Substitutions in an antibody Fv modelled against a bacterial DUF2004 domain-containing protein

Target sequence, possibly a single domain of the protein: MAKYGVILKLSYKGKAIEEADVPIIVDALDLEEVLRTLEEDREIQIELEDFASQNYGELEFDAWKPIKIFQFILTEDGDIDEDNEPNVVWEV

Starting Fv: VH: EVQLVESGGGVVQPGRSLRLSCAASGFDLELYAMHWVRQAPGKGPEWVAVIYPFSSFTHSADSVKGRFTISRDNSFNTLYLQMNSLGPEDTAVYYCARQPFGFIRYRGVQAHRFWGQGTLVTVSS VL: QSVLTQPPSVSGAPGQRVTISCTGSSSNIGDGSSFHWYQQLPGRAPKLLIFDNNRRPSGVPDRFSGSKSGTSASLAITGLQTEDEAYYYCQSADRDGRRLVFGGGTKVTVL

Computed backbone of the complex, before any changes:
């Protein structure tokens, strides 16, 4: 199981809100699972809405779009290795 | 080697503004959640604000909300704190600190291993 | 008043054990929150001493240990040495995990 950092661009009423980019962790086996999880996992969508509302109020965002994905380097214990920067594995 | 160097502190009169800088080296500032933490004389640290990786999302302490703005400039690898409407209660040493990645759902440590040496802000008439 | 309450001071003779409490409340501190501890020498930035309740960074002696109980934490220093004279701060996050909170600090005096 790897840990991915995903930069999501939020949209409101079909318009992207560039200053609303949101960084989130997704645990997945590979990049395909990351992308599928982002589309399908309701808990992730709830967490994104909760996080965004603390900055933008009670706006109803209609979509999240990945714009950049990192793969973190892990320690032997499976924690994110703070001493090594992650690798970009996908970008629009 | 990770380094953080704060600058921009000084003595200012109440009601004035000041902008602090935190120059980062040895890492890409944009990849990390970055914090400002202040410490008034003889007191414990007080968290001030955070900015998230790749984002303009921020949170700040209620005591500074609406007055202080955290930001970054990725081309200079520098974090900023714009402080407006300063009062005597804002007198402190201001530190910048790096969080071990501030991504949502991060289940790792939310402790600060890397701090700058601080810059003193004194608000005095 | 601090969200996390620490005694203002503790003291001990060289070789003794001292403990520092860090008391939170369930209204302010999440039950699953981790606690971290910092040592601060005069004129210096805080230095991370204990993270994630009981883990030590590389270079921190094993005579420093931490523990957590609910929304409260404790730091223990065994085999107290004169260089341990410093201020010690606990840190956690608030209930939603987005705001960091620090204790008011404890001065450790070596007699």
């Amino acid at each position: 199981m790897a840990k991915y950092g995903v930069i999501l661009k939020l949209s409101y009423k079909g318009k992207a809100i560039e200053e609303a980019d949101v960084p989130i962790i997704v645990d997945a086996l590979d990049l395909e699972e990351v992308l599928r999880t982002l589309e399908e996992d309701r808990e992730i969508q709830i967490e994104l809405e909760d996080f965004a509302s603390q900055n933008y109020g009670e706006l109803e965002f209609d979509a999240w779009k990945p714009i950049k994905i990192f793969q973190f380097i892990l320690t032997e214990d499976g924690d994110i290795d703070e001493d090594n920067e992650p690798n970009v594995v996908w970008e629009v | 080697e990770v380094q953080l160097v704060e600058s921009g502190g000084g003595v200012v009169q109440p009601g004035r503004s000041l902008r602090l800088s935190c120059a980062a080296s040895g890492f890409d500032l944009e990849l990390y959640a970055m914090h400002w933490v202040r410490q008034a004389p003889g007191k414990g640290p007080e968290w001030v604000a955070v900015i998230y990786p790749f984002s303009s999302f921020t949170h700040s302490a209620d005591s500074v909300k609406g007055r202080f703005t955290i930001s970054r400039d990725n081309s200079f690898n520098t974090l900023y704190l714009q402080m407006n409407s300063l009062g005597p209660e804002d007198t402190a040493v201001y530190y910048c600190a790096r969080q071990p990645f501030g991504f949502i759902r991060y289940r790792g440590v939310q402790a600060h291993r890397f701090w700058g040496q601080g810059t003193l802000v004194t608000v005095s008439s | 008043q601090s969200v996390l309450t620490q005694p203002p001071s503790v003291s001990g003779a060289p070789g003794q054990r001292v403990t520092i409490s860090c008391t939170g409340s369930s209204s302010n501190i999440g039950d699953g929150s981790s606690f971290h501890w910092y040592q601060q020498l005069p004129g210096r930035a805080p230095k991370l001493l204990i993270f994630d309740n009981n883990r030590r960074p590389s270079g921190v002696p094993d005579r420093f240990s931490g523990s957590k109980s609910g929304t409260s934490a404790s730091l223990a220093i065994t085999g107290l040495q004169t260089e341990d004279e410093a201020y010690y701060y606990c840190q956690s996050a608030d209930r939603d995990g987005r705001r960091l909170v620090f204790g008011g600090g404890t001065k450790v005096t070596v007699l």

Binder residues are marked HC (heavy chain) or LC (light chain), and unmarked residues are the target's. Numbering is sequential along each chain. All structures and binding outcomes are predictions, with no experimental measurements behind them.

The site combined hydrophobic strand residues (Ile7, Val22 to Ile25, Phe70), a helical face (Glu47, Phe51, Asn55) and an acidic loop (Asp79 to Pro86). In the starting Fv, the first lead, CDR-H3 paired with the backbone of Pro23 and Ile25, CDR-H2 spanned strands and helix, and CDR-H1 met Glu85.

Design 1. When HC p.Ser55Lys, HC p.Ser56Arg and LC p.Arg98Tyr were introduced, the predicted complex was far weaker. The serines had rested against Asp21 and Glu19, and LC Arg98 had formed a salt bridge with Asp50. Although the new positive charges might have complemented the nearby acids, the Fv could not be placed reliably.

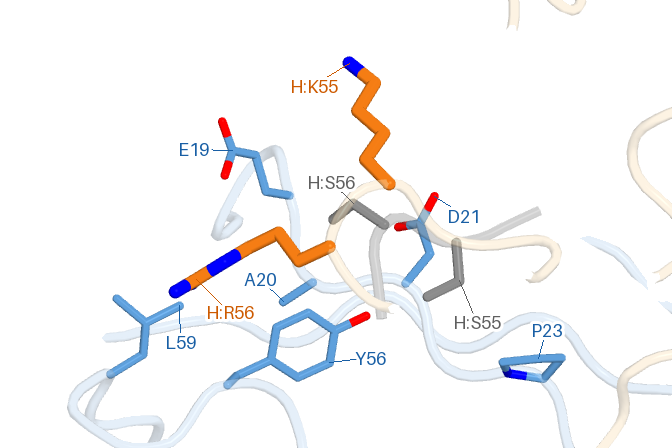
HC p.Ser55Lys and p.Ser56Arg, with old side chains in gray, new ones in orange and target residues, including Glu19 and Asp21, in blue. In every panel, a dashed line is a polar contact in that particular model; a bond that most other predictions lack is treated as absent in the text.

Design 2. HC p.Pro53Leu, HC p.Arg113Ile and LC p.Arg98Leu: predicted binding deteriorated sharply versus the current lead. The proline had contacted Pro23, and the arginines had paired with Asp83 and Asp50, respectively. Aliphatic replacements cannot form such salt bridges, but no dependable model emerged to show which change mattered.

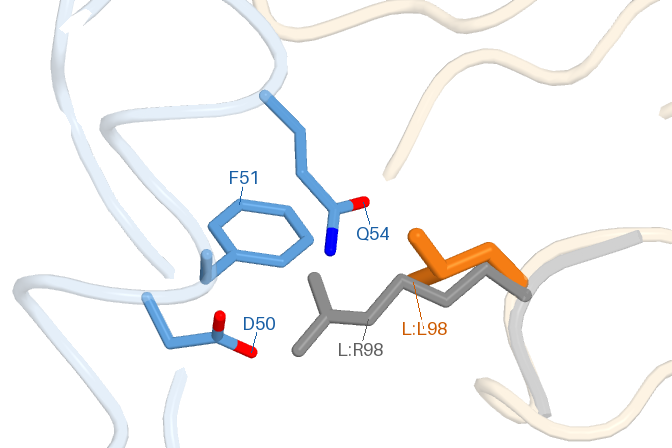
LC p.Arg98Leu overlaid on the earlier pose, with target Asp50, Phe51 and Gln54.

Design 3. The CDR-H3 substitution HC p.Phe103Trp was predicted to strengthen binding. Tryptophan kept the contacts with Gly5, Ile7, Pro23 to Ile25 and Phe72, and also reached Phe70. Its larger ring probably filled this hydrophobic surface more completely. This design became the current lead.

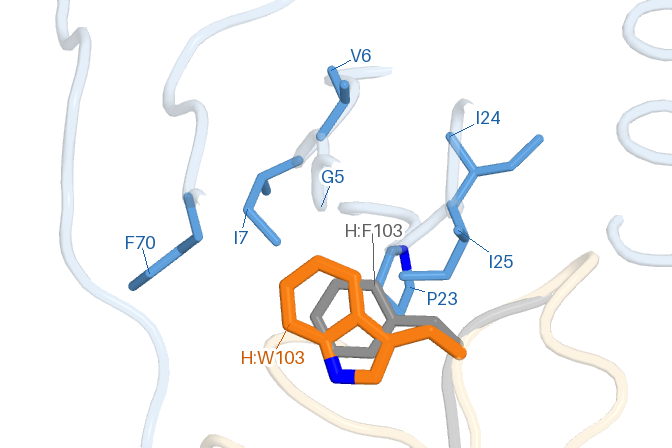
HC p.Phe103Trp among target Gly5, Ile7, Pro23, Ile25 and Phe70.

Design 4. With HC p.Leu31Ile and HC p.Ser55Asn, the modelled complex was weaker than the current lead's. Isoleucine retained Phe70, Glu85 and Pro86, but asparagine lost serine's hydrogen bond to the Asp21 backbone and only grazed Glu19. HC Ser56 also lost its backbone bond to Glu19, suggesting that CDR-H2 had loosened.

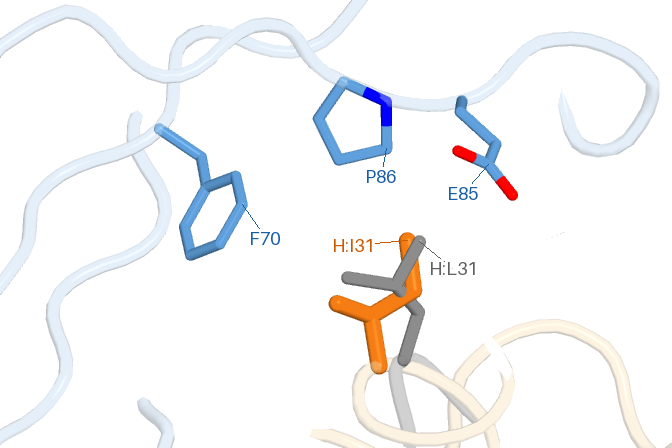
HC p.Leu31Ile beside target Phe70, Glu85 and Pro86.

Design 5. HC p.Phe101Leu and HC p.Arg105Tyr: computed binding fell far below that of the current lead. The phenylalanine had lain against Phe72, Ile80, Glu82 and Pro86, and the arginine had paired with Glu47. Losing that charge may have contributed, although the new interface was too uncertain to interpret.

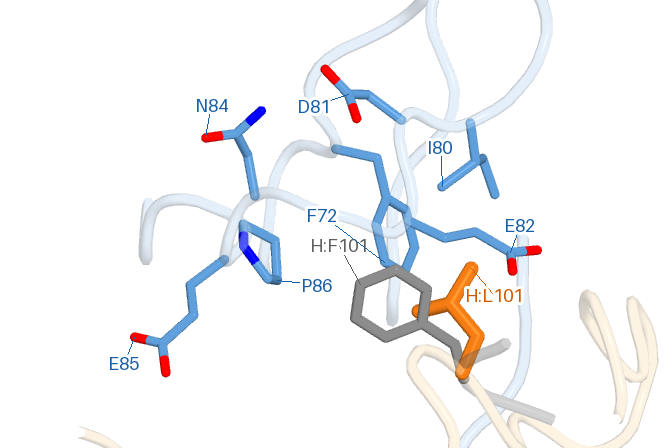
HC p.Phe101Leu with target Phe72, Ile80, Glu82 and Pro86.

Design 6. In CDR-H2, HC p.Phe57Ile weakened predicted binding. Isoleucine still met Phe51, Asn55 and Tyr56 but no longer reached Ala20, Val22 or Ala52, and HC Thr58 lost its backbone hydrogen bond to Asn55. The smaller, branched side chain apparently spanned the gap between helix and Ala20 less well than a ring.

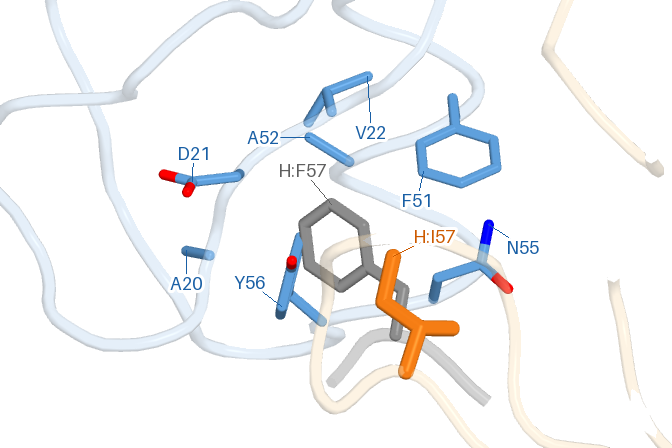
HC p.Phe57Ile near target Ala20, Val22, Phe51 and Tyr56.

Design 7. When HC p.Trp103Leu, HC p.Arg105Gly and HC p.Tyr106Lys were combined, the predicted complex was much weaker. Leucine lost Gly5, Ile7, Ile25, Phe70 and Phe72, glycine gave up the Glu47 salt bridge, and lysine left Ile25 and Ile80. The Fv shifted, plausibly because CDR-H3 had shed so much anchoring surface.

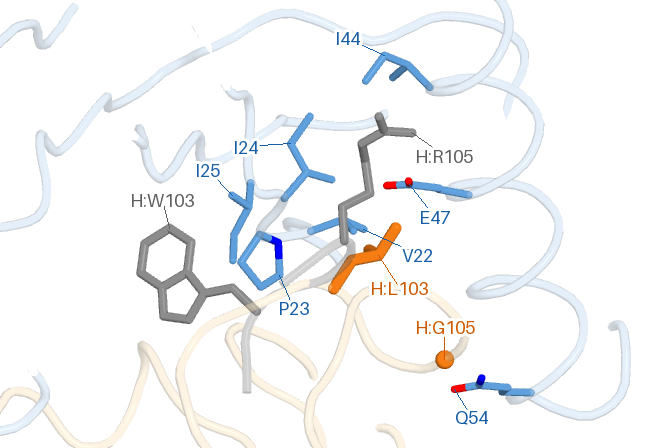
HC p.Trp103Leu and p.Arg105Gly with target Pro23, Ile24, Glu47 and Gln54.

Design 8. HC p.Phe57Trp: predicted binding held roughly steady versus the current lead, which was retained. Tryptophan kept Ala20, Asn55 and Tyr56 and exchanged Val22, Phe51 and Ala52 for Leu59, so either aromatic seemed adequate. The salt bridge from LC Arg98 to Asp50 disappeared, as it had in design 6, making it an unlikely sole cause of that decline.

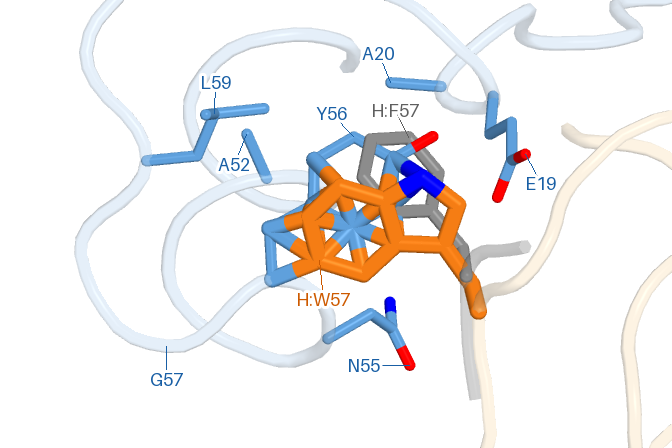
HC p.Phe57Trp near target Ala20, Asn55, Tyr56 and Leu59.

Design 9. The triple substitution HC p.Ser55Asp, HC p.Arg105Gly and HC p.Tyr106Trp greatly weakened modelled binding. Tryptophan preserved contact with Ile25 and Ile80, but aspartate disengaged from Asp21, and glycine removed the Glu47 salt bridge and the packing against Ile24 and Ile44. Charge repulsion and the missing arginine were both plausible causes.

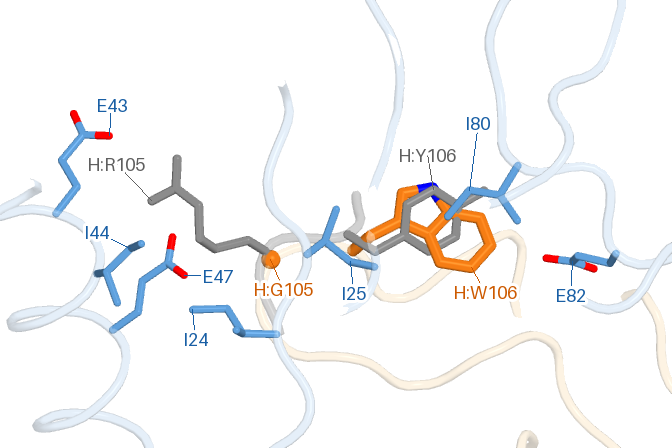
HC p.Arg105Gly and p.Tyr106Trp with target Ile25, Ile44, Glu47 and Ile80.

Design 10. When HC p.Tyr52Thr was introduced, the computed complex was far weaker. Tyrosine had leaned on Phe51, whereas threonine hydrogen-bonded to Asp21 in a displaced pose that separated HC Phe54 from Phe70. New polar contacts did not compensate, suggesting that the ring had helped to orient CDR-H2.

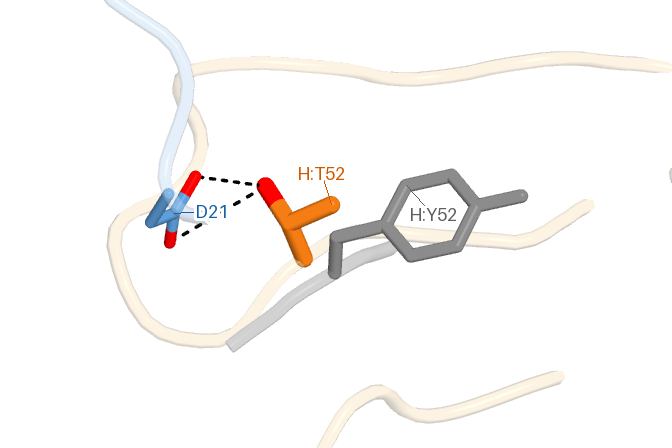
HC p.Tyr52Thr beside target Asp21, with the old binder overlaid on the new pose.

Design 11. HC p.Trp103Ile and LC p.Arg98Trp: predicted binding dropped steeply from the current lead. The Fv moved, and isoleucine touched only Phe51, abandoning the strand surface. LC Trp98 lacked the Asp50 salt bridge and merely brushed Gln54. As in design 7, an aliphatic HC residue 103 seemed a poor fit, though neither design isolated it.

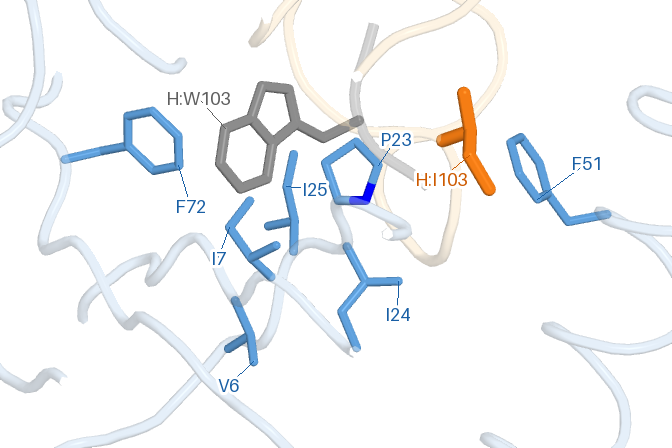
HC p.Trp103Ile with target Ile7, Ile25, Phe51 and Phe72.

Design 12. The paired substitutions HC p.Tyr32Trp and HC p.Ile104Val severely weakened predicted binding. HC residue 32 traded Glu85 for Glu82 and Pro86 as the Fv repositioned. Valine contacted only Ile25, losing isoleucine's packing against Val22, Ile24 and Phe51 and its backbone bonds to Pro23 and Ile25. Either size change could have disturbed that pairing.

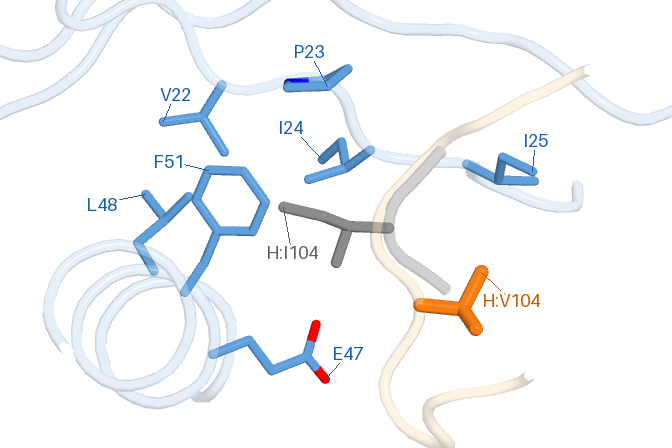
HC p.Ile104Val alongside target Val22 to Ile25 and Phe51.

Design 13. With HC p.Asp28Thr, HC p.Phe101Val and HC p.Arg113Tyr, the predicted complex was tighter. Threonine kept the backbone hydrogen bond to Glu85 and added one from its side chain, while removing a negative charge near that acid. Valine retained only Ile80, and tyrosine forfeited salt bridges to Glu82 and Asp83. Elsewhere, HC Arg105 bonded to the Ile25 backbone and HC Tyr106 reached Lys3. The gains apparently outweighed the losses, and all three substitutions entered the current lead.

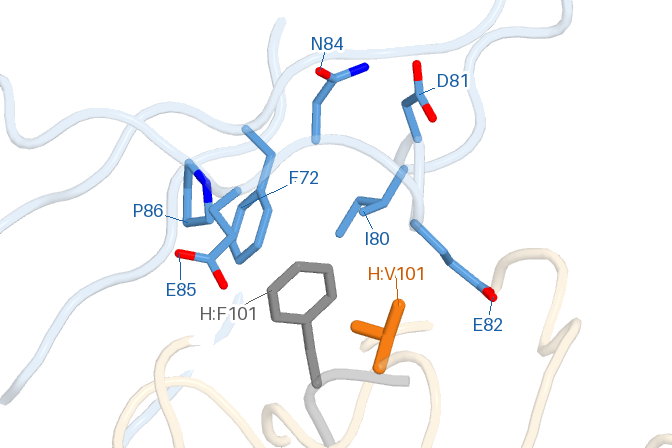
HC p.Phe101Val with target Phe72, Ile80, Glu82 and Pro86.

Design 14. HC p.Tyr32Glu and HC p.Val109Thr: modelled binding deteriorated versus the current lead. Tyrosine had skimmed Glu82 and Glu85, and valine had rested on Asp79, but neither replacement held a stable contact. The acidic loop may have repelled the added glutamate.

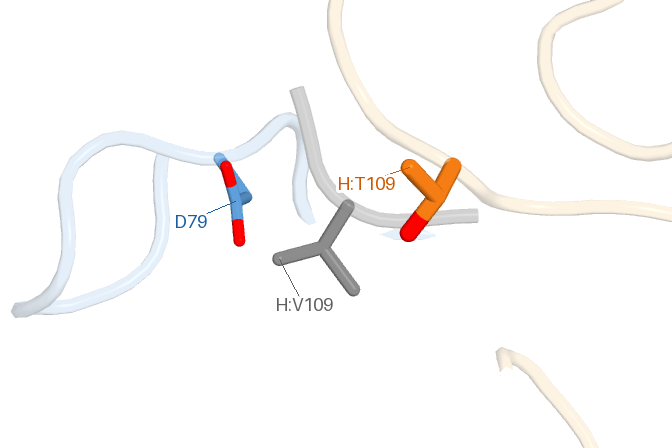
HC p.Val109Thr beside target Asp79.

Design 15. The CDR-H1 substitution HC p.Phe27Ser weakened computed binding. Phenylalanine had scarcely met Glu85, whereas serine hydrogen-bonded to it. Other contacts also formed, although HC His59 lost its hydrogen bond to Gln54. The contacts did not clearly explain the decline; the ring may have supported the binder's own loop.

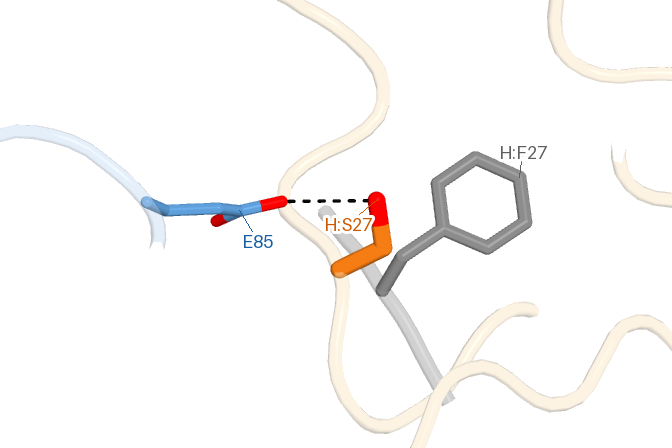
HC p.Phe27Ser beside target Glu85.

Design 16. When HC p.Arg105Lys, HC p.Tyr106Lys and LC p.Arg55Tyr were introduced, the predicted complex was much weaker. HC Arg105 had engaged Glu47 and the Ile25 backbone, HC Tyr106 had met Lys3 and Ile80, and LC Arg55 had only skirted Asp77. No reliable arrangement was found. Lysine kept the charge at HC position 105 but offered fewer hydrogen-bond donors, and at 106 it might have repelled Lys3.

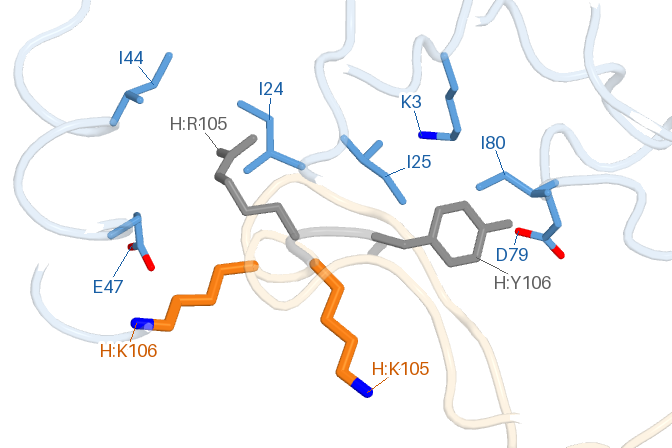
HC p.Arg105Lys and p.Tyr106Lys with target Lys3, Ile25, Glu47 and Ile80.

Design 17. HC p.Tyr106Met: predicted binding was far poorer than for the current lead. Methionine lay against Ile25 and Ile80 but lost Lys3 and the hydrogen bond to the Ile80 backbone. HC Ile104, HC Arg105 and HC Val109 also lost contacts, suggesting that the rigid, hydroxyl-bearing ring had steadied CDR-H3.

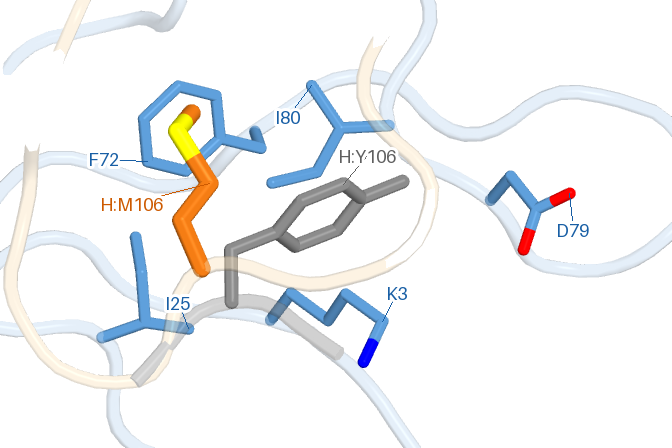
HC p.Tyr106Met among target Lys3, Ile25 and Ile80.

Design 18. The pair from design 4, HC p.Leu31Ile and HC p.Ser55Asn, strengthened predicted binding over the current lead and was kept. Isoleucine retained only Pro86, but asparagine now preserved the Asp21 backbone bond, touched Ala20 and hydrogen-bonded to Tyr56. HC Tyr52 gained a hydrogen bond to target Asn55, while HC Phe57 left Val22, Phe51 and Ala52. The design 13 substitutions may have allowed CDR-H2 to settle differently, reversing the earlier outcome.

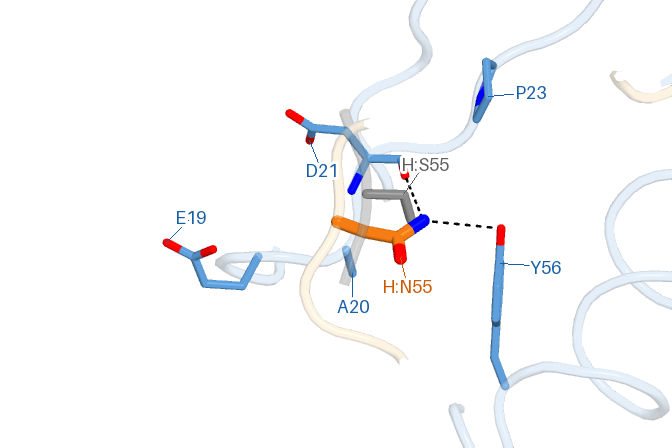
HC p.Ser55Asn with target Ala20, Asp21 and Tyr56.

Design 18 was the best overall, with a confidently modelled interface and far better predicted binding than the start. It carried p.Asp28Thr, p.Leu31Ile, p.Ser55Asn, p.Phe101Val, p.Phe103Trp and p.Arg113Tyr, all in the HC.

Final Fv: VH: EVQLVESGGGVVQPGRSLRLSCAASGFTLEIYAMHWVRQAPGKGPEWVAVIYPFNSFTHSADSVKGRFTISRDNSFNTLYLQMNSLGPEDTAVYYCARQPVGWIRYRGVQAHYFWGQGTLVTVSS VL: QSVLTQPPSVSGAPGQRVTISCTGSSSNIGDGSSFHWYQQLPGRAPKLLIFDNNRRPSGVPDRFSGSKSGTSASLAITGLQTEDEAYYYCQSADRDGRRLVFGGGTKVTVL

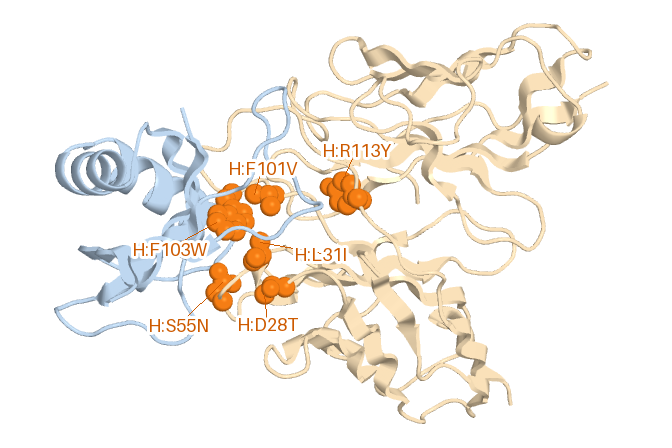
The final complex, with the target pale blue, the binder pale orange and side chains that differ from the start as orange spheres.

Against this target, the predictions favored a CDR-H3 with tryptophan at HC 103 covering the hydrophobic strands, isoleucine at HC 104 paired with the Ile25 backbone, arginine at HC 105 facing Asp41 and Glu47, and tyrosine at HC 106 between Lys3 and Ile80. In CDR-H2 they favored aromatic rings at HC 52 and 57. Single substitutions supported these preferences, except at HC 104 and 105, which changed only in combinations.

Around this core, neutral hydrogen-bonding side chains at HC 28 and 55 accompanied predicted gains, the latter only in the later background, while the ring at HC 101 and the charge at HC 113 could be given up together with the change at HC 28. The predictions disfavored replacing the core aromatics or HC Phe27 with non-aromatic residues and, less conclusively, removing HC Arg105 or adding acids beside Asp21, Glu82 and Glu85.